Student: The target is a STAS-like domain-containing protein from Comamonadaceae, or possibly one domain of it: MMSLTQLSLHQLALGPSGQGSALGSRARAVGLRRQVEAALEEGSKVVLDFDGVQATQSFVDELIGVVVLERGPDVLRQVSFKRCSTDMKAIVSFVVSDRAKQHLASLA

The starting minibinder is: SEEFNIVDMMLELRRTGEFASYVMEYVRKIRKEKDPERRRERIRHAVGMIEFSEMLAEEERKRRGQ

In silico complex, binder last:
Amino acid sequence: MMSLTQLSLHQLALGPSGQGSALGSRARAVGLRRQVEAALEEGSKVVLDFDGVQATQSFVDELIGVVVLERGPDVLRQVSFKRCSTDMKAIVSFVVSDRAKQHLASLA
Amino acid sequence: SEEFNIVDMMLELRRTGEFASYVMEYVRKIRKEKDPERRRERIRHAVGMIEFSEMLAEEERKRRGQ
């Protein structure tokens, strides 16, 4: 039985003052990535909730792209996405594709 | 629209023959984009979607053996 870990990116986009901030910072993505990595190590399903978020490509790359690069595209079977705009779906698709290609190339 | 797995979504779009329509919906955004830099970025995203779909199809063939 696979447990569930859900990460709400909207709350992390709000700074300490409660004002929203862009999710363009790669550093903020590193903290979230650690949580994703921990959940995957436990065999948990991860849900990334993009409600109200316009994340940059750099943020998406650090959050999940690096995970795909290091572990391979099969990890994506344990990862789901919620409430992504059309633009966010395109960014996610590109990032995971690019990193999956790099991972597979490294196995050659 | 609520929760999706990107792998399952792409494979289902391919299985049902809807992948081309899905990509074309995004291509229409490229055609409306007036900023050359953002237009190029969107083109890269569209190409990425296609490449990812093809990679997943190849991986599915390998998982089934032959």

All structures and binding changes here are computed by a model, not measured.

What does E51I/F52M do to the binder?

Tutor: E51 forms a salt bridge with target K101, while F52 lies against target L76, V96 and S97. Computed binding goes down sharply. I51 touches K101 but cannot pair with its charge, and M52 no longer reaches V96. Binder H45 also loses its hydrogen bond to target Q57. Either edit could be responsible.

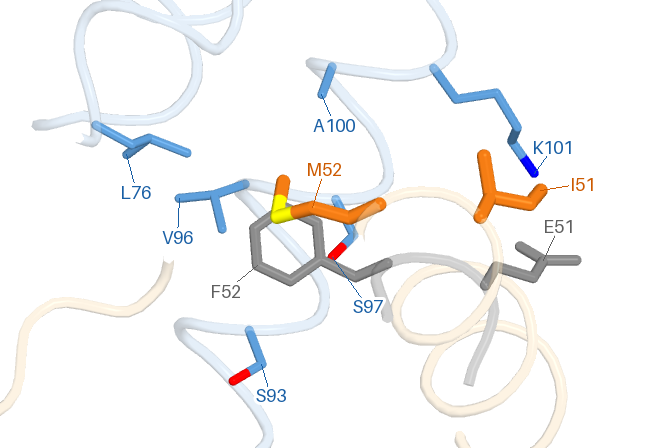
E51I/F52M near target L76, V96, S97 and K101, with old side chains in gray, new ones in orange and target residues in blue. Each close-up shows one of several predicted models, with close polar atoms joined by dashes; the description keeps to bonds found in a majority of the models.

Student: What about V7I/M55L?

Tutor: V7, in the first helix, touches target L76, and M55, in the third, touches target A100. This variant is predicted to bind better and becomes the running best. I7 additionally reaches target R77, and L55 adds target K101 and L104. Broader nonpolar packing probably helps, though neither edit can be credited alone.

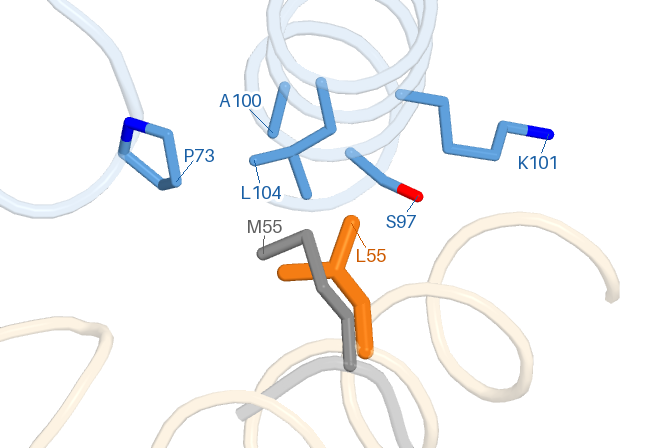
M55L beside target A100, K101 and L104.

Student: Keeping those two, what happens with R39K?

Tutor: R39 sits in the third helix without a lasting target contact. Computed binding is essentially unchanged, so the edit is dropped. K39 keeps the positive charge and also stays clear of the target.

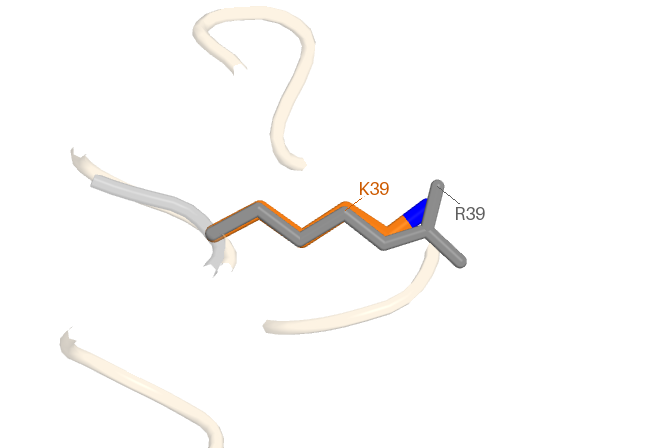
R39K, with no target residue close enough to draw.

Student: And L55A/E59D?

Tutor: L55 rests on target A100, K101 and L104, and E59 only grazes L104. The pair is strongly disfavored by the calculation. Neither shorter side chain keeps a steady contact, and binder F52 loses a backbone hydrogen bond with target S97. Removing leucine's packing is the likelier cause, although the edits come together.

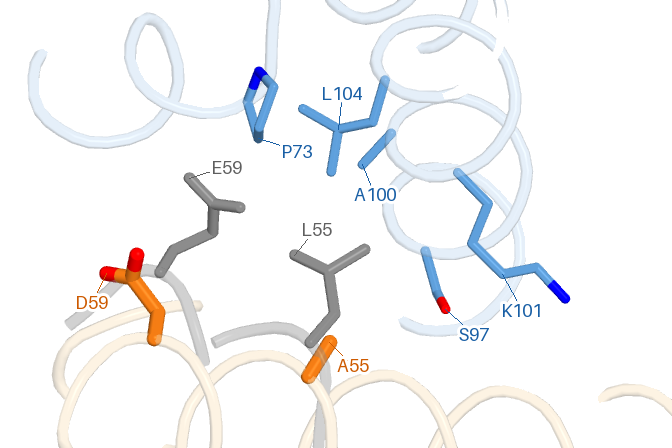
L55A/E59D near target A100, K101 and L104.

Student: How does F52N fare on its own?

Tutor: In the running best, the F52 ring covers target V96 and S97. The variant is predicted to bind far more weakly. The model cannot place it confidently on the target, so there are no new contacts to describe. A small polar amide is presumably a poor substitute for a large hydrophobic ring on this helix face.

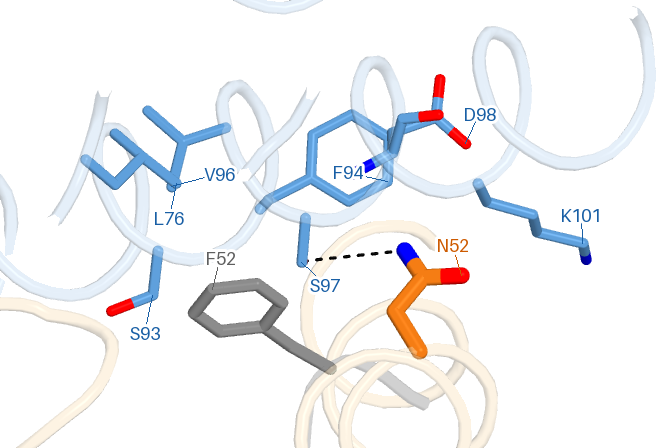
F52N with target L76, V96 and S97.

Student: What if the charge is reversed with E59K?

Tutor: E59 has only its marginal contact with target L104. Computed binding stays about level, and the running best stands. K59 packs against target P73 and forms a salt bridge with target D74, while binder L55 loses touch with target K101. An exposed charge pair may gain little over contact with water.

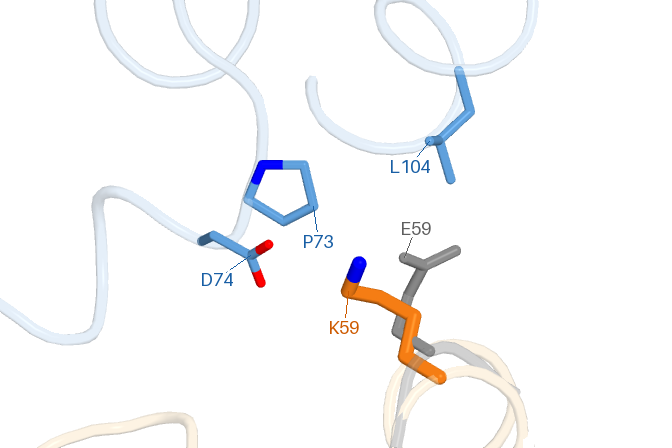
E59K near target P73, D74 and L104.

Student: What comes of L55E/E59Y?

Tutor: These replace the leucine on target A100, K101 and L104 and the glutamate at the edge of that patch. The variant underperforms badly in silico. E55 hardly reaches the target, and although Y59 hydrogen-bonds to target D74, the binder shifts and its R42 loses a salt bridge with target D87. A charge probably suits this largely nonpolar patch poorly, but tyrosine may share the blame.

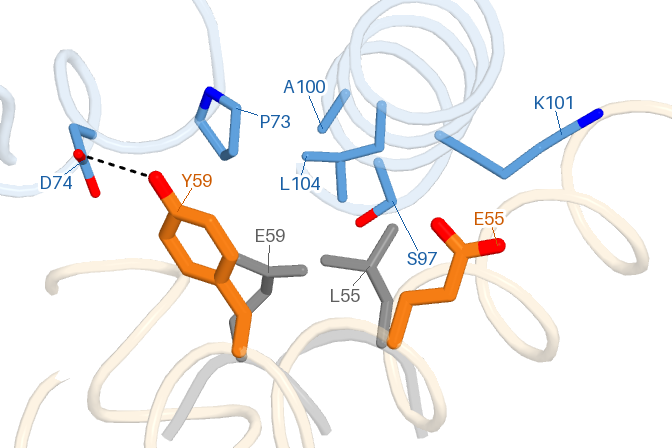
L55E/E59Y near target D74, A100, K101 and L104.

Student: Does R44L change anything?

Tutor: R44 just brushes target F94. The calculation shows no real preference, so arginine stays. L44 makes the same glancing contact, suggesting that it is too peripheral for a hydrophobic side chain to help.

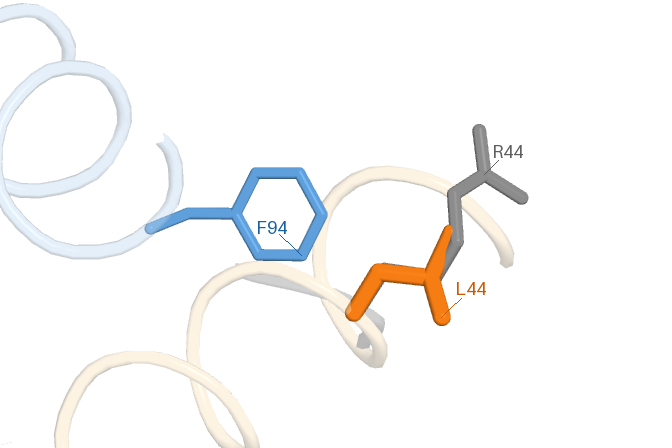
R44L beside target F94.

Student: And its neighbor, with H45R?

Tutor: H45 hydrogen-bonds to target Q57 and nestles against target A90, I91 and F94. Computed binding goes down. R45 keeps the hydrogen bond and touches I91 and F94, but misses A90, and the backbone bond between binder F52 and target S97 disappears. A long, flexible side chain may fit less snugly than the compact ring.

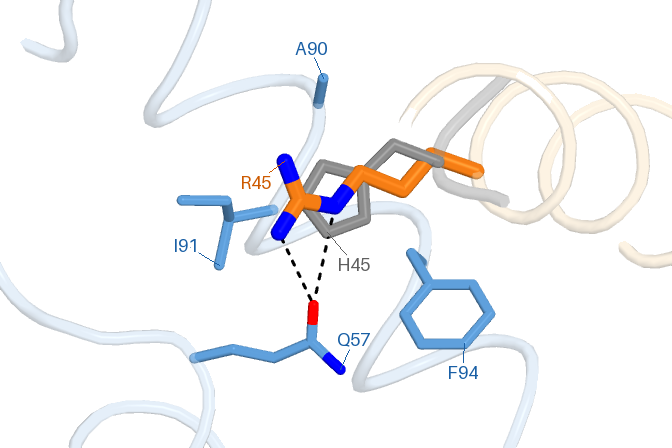
H45R among target Q57, A90, I91 and F94.

Student: What does F4I/R42K do?

Tutor: F4, in the binder's opening loop, bonds backbone to backbone with target strand residue F81, and its ring contacts target F81, C84 and K89. R42 pairs with target D87. Predicted binding is much worse, and no reliable bound arrangement emerges. Isoleucine may not fill the ring's space, or lysine may not hold the salt bridge; the effects cannot be separated.

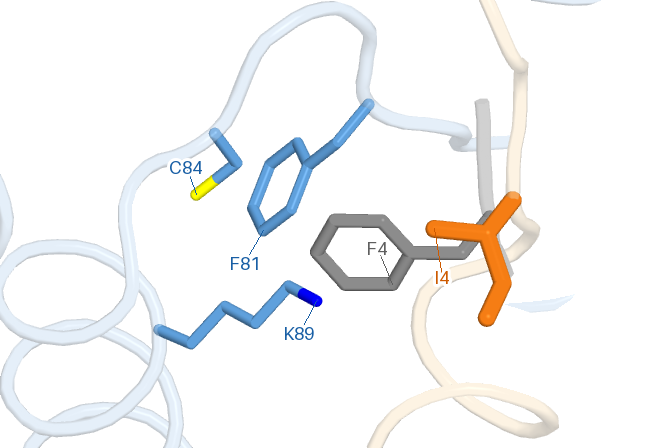
F4I with target F81, C84 and K89.

Student: How about F4M/K62E?

Tutor: This replaces the same ring on target F81, C84 and K89, along with K62, which has no steady target contact. Computed binding falls steeply. M4 keeps the backbone bond but loses the side-chain packing. The binder shifts, and its N5 gives up hydrogen bonds to the backbone of target L76 and V79. That points to the ring anchoring the loop, though K62E could contribute.

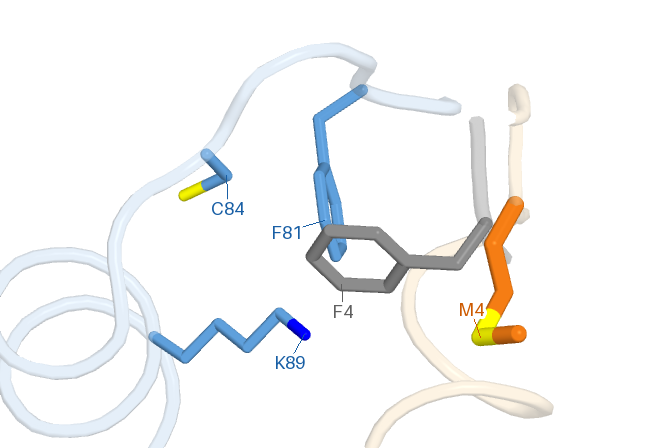
F4M beside target F81, C84 and K89.

Student: What is the result for H45I?

Tutor: Histidine here combines a hydrogen bond to target Q57 with packing on target A90, I91 and F94. The calculation disfavors the edit heavily. I45 touches A90 and F94, but loses I91 and cannot hydrogen-bond to Q57. Since arginine keeps that bond and suffers less, both polarity and shape seem to matter.

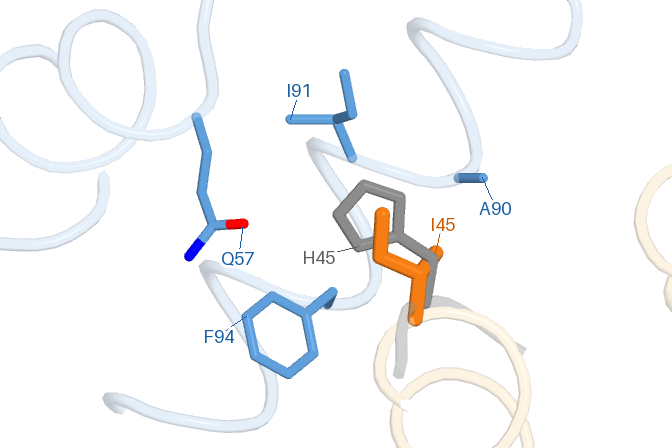
H45I with target Q57, A90, I91 and F94.

Student: What happens with E2H/E59M?

Tutor: E2 lies against target R83 and shares a backbone hydrogen bond with it, while E59 skims target L104. The variant is predicted to bind about as well as the running best and is set aside. H2 makes only faint contacts, and M59 settles on target P73 and D74. Binder E3 also loses its salt bridge with target K45. Gains and losses may cancel, or both positions may matter little.

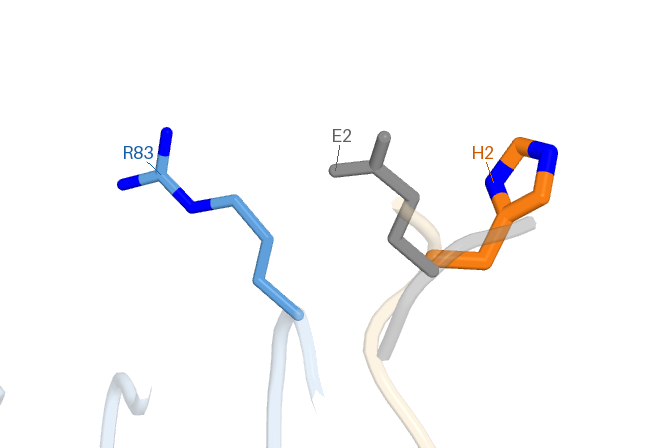
E2H next to target R83.

Student: And E2Q alone?

Tutor: It removes the charge from the residue bonded to target R83. Computed binding holds steady, and the edit is not kept. Q2 only grazes target F81, K82 and R83, without the backbone bond, so that bond appears dispensable.

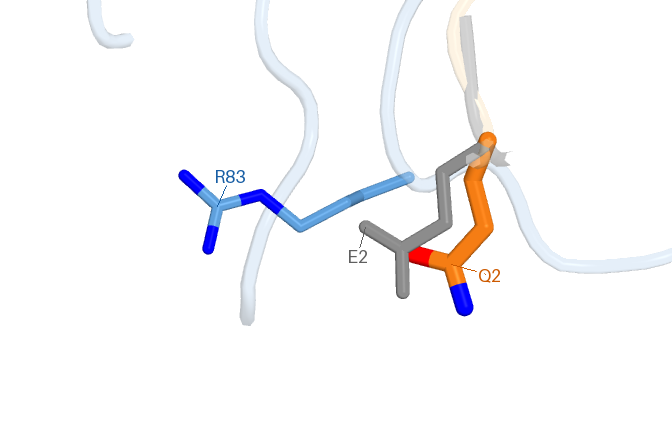
E2Q beside target R83.

Student: Where does F4L/R42H land?

Tutor: It changes the ring on target F81, C84 and K89 and the arginine paired with target D87. This variant is predicted to bind much more weakly. L4 keeps the backbone bond and touches F81 and K89 but not C84, while H42 makes no stable contact. The binder shifts, pulling its H45 and M49 off target A90. Weaker loop packing and the missing salt bridge are both plausible causes.

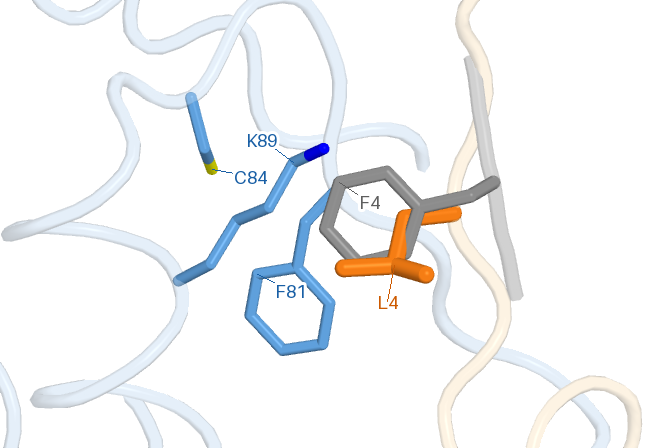
F4L near target F81, C84 and K89.

Student: What about L56V?

Tutor: L56 is in the third helix, with no persistent target contact. The variant outperforms the running best in silico and replaces it. V56 does not engage the target either, but binder F52 regains target L76 and binder L55 reaches target P73. The smaller side chain may let the helix settle differently, though its own contacts do not explain the gain.

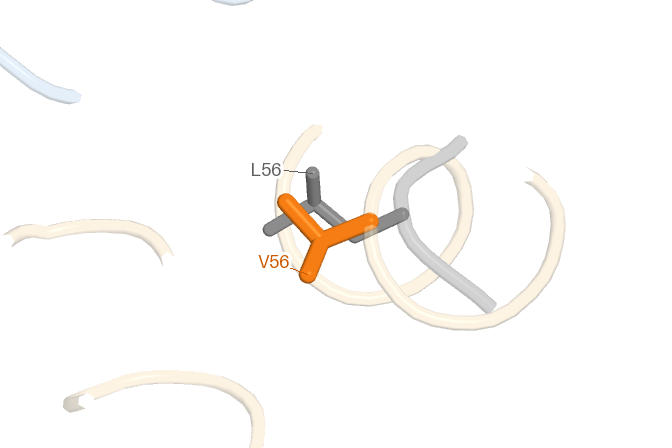
L56V, with no target residue near enough to show.

Student: Which design is best overall?

Tutor: The one carrying V7I/M55L/L56V, which is predicted to bind far better than the start: SEEFNIIDMMLELRRTGEFASYVMEYVRKIRKEKDPERRRERIRHAVGMIEFSELVAEEERKRRGQ

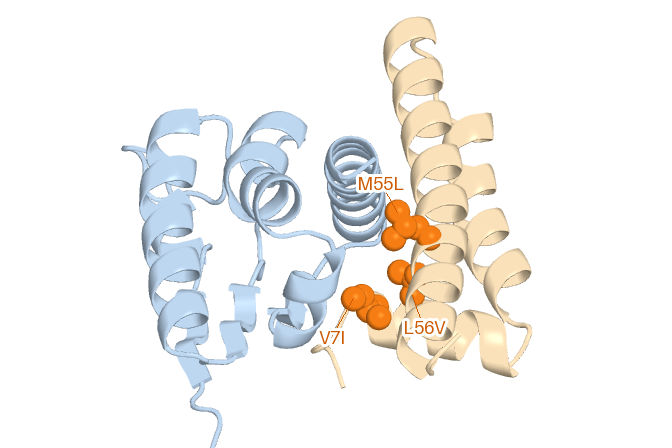
The whole final complex, with the target in pale blue, the binder in pale orange and side chains that differ from the start as orange spheres.

Student: So what does this target want from a binder?

Tutor: The predictions favor a well-anchored opening loop and a helix with closely fitting side chains. In the loop, binder F4 packs against target F81, C84 and K89, N5 hydrogen-bonds to the target backbone, and I7 just beyond covers target L76 and R77. Every variant replacing F4 has much lower computed binding, although each carries a second edit.

Along the third helix, the clearest preferences are histidine at 45, which offers both a polar partner for target Q57 and compact packing, and a large hydrophobic ring at 52 against target L76, V96 and S97. Leucine at 55 suits target P73, A100 and L104, and valine beats leucine at 56, apparently indirectly. The salt bridges from binder R42 to target D87 and binder E51 to target K101 look worth keeping, though neither is tested alone.

The calculation argues against a small polar residue at 52, a purely nonpolar or long charged one at 45, and probably a tiny or acidic one at 55. Binder positions 2, 39, 44 and 59 tolerate some edits without a predicted gain, even when a new salt bridge appears at 59.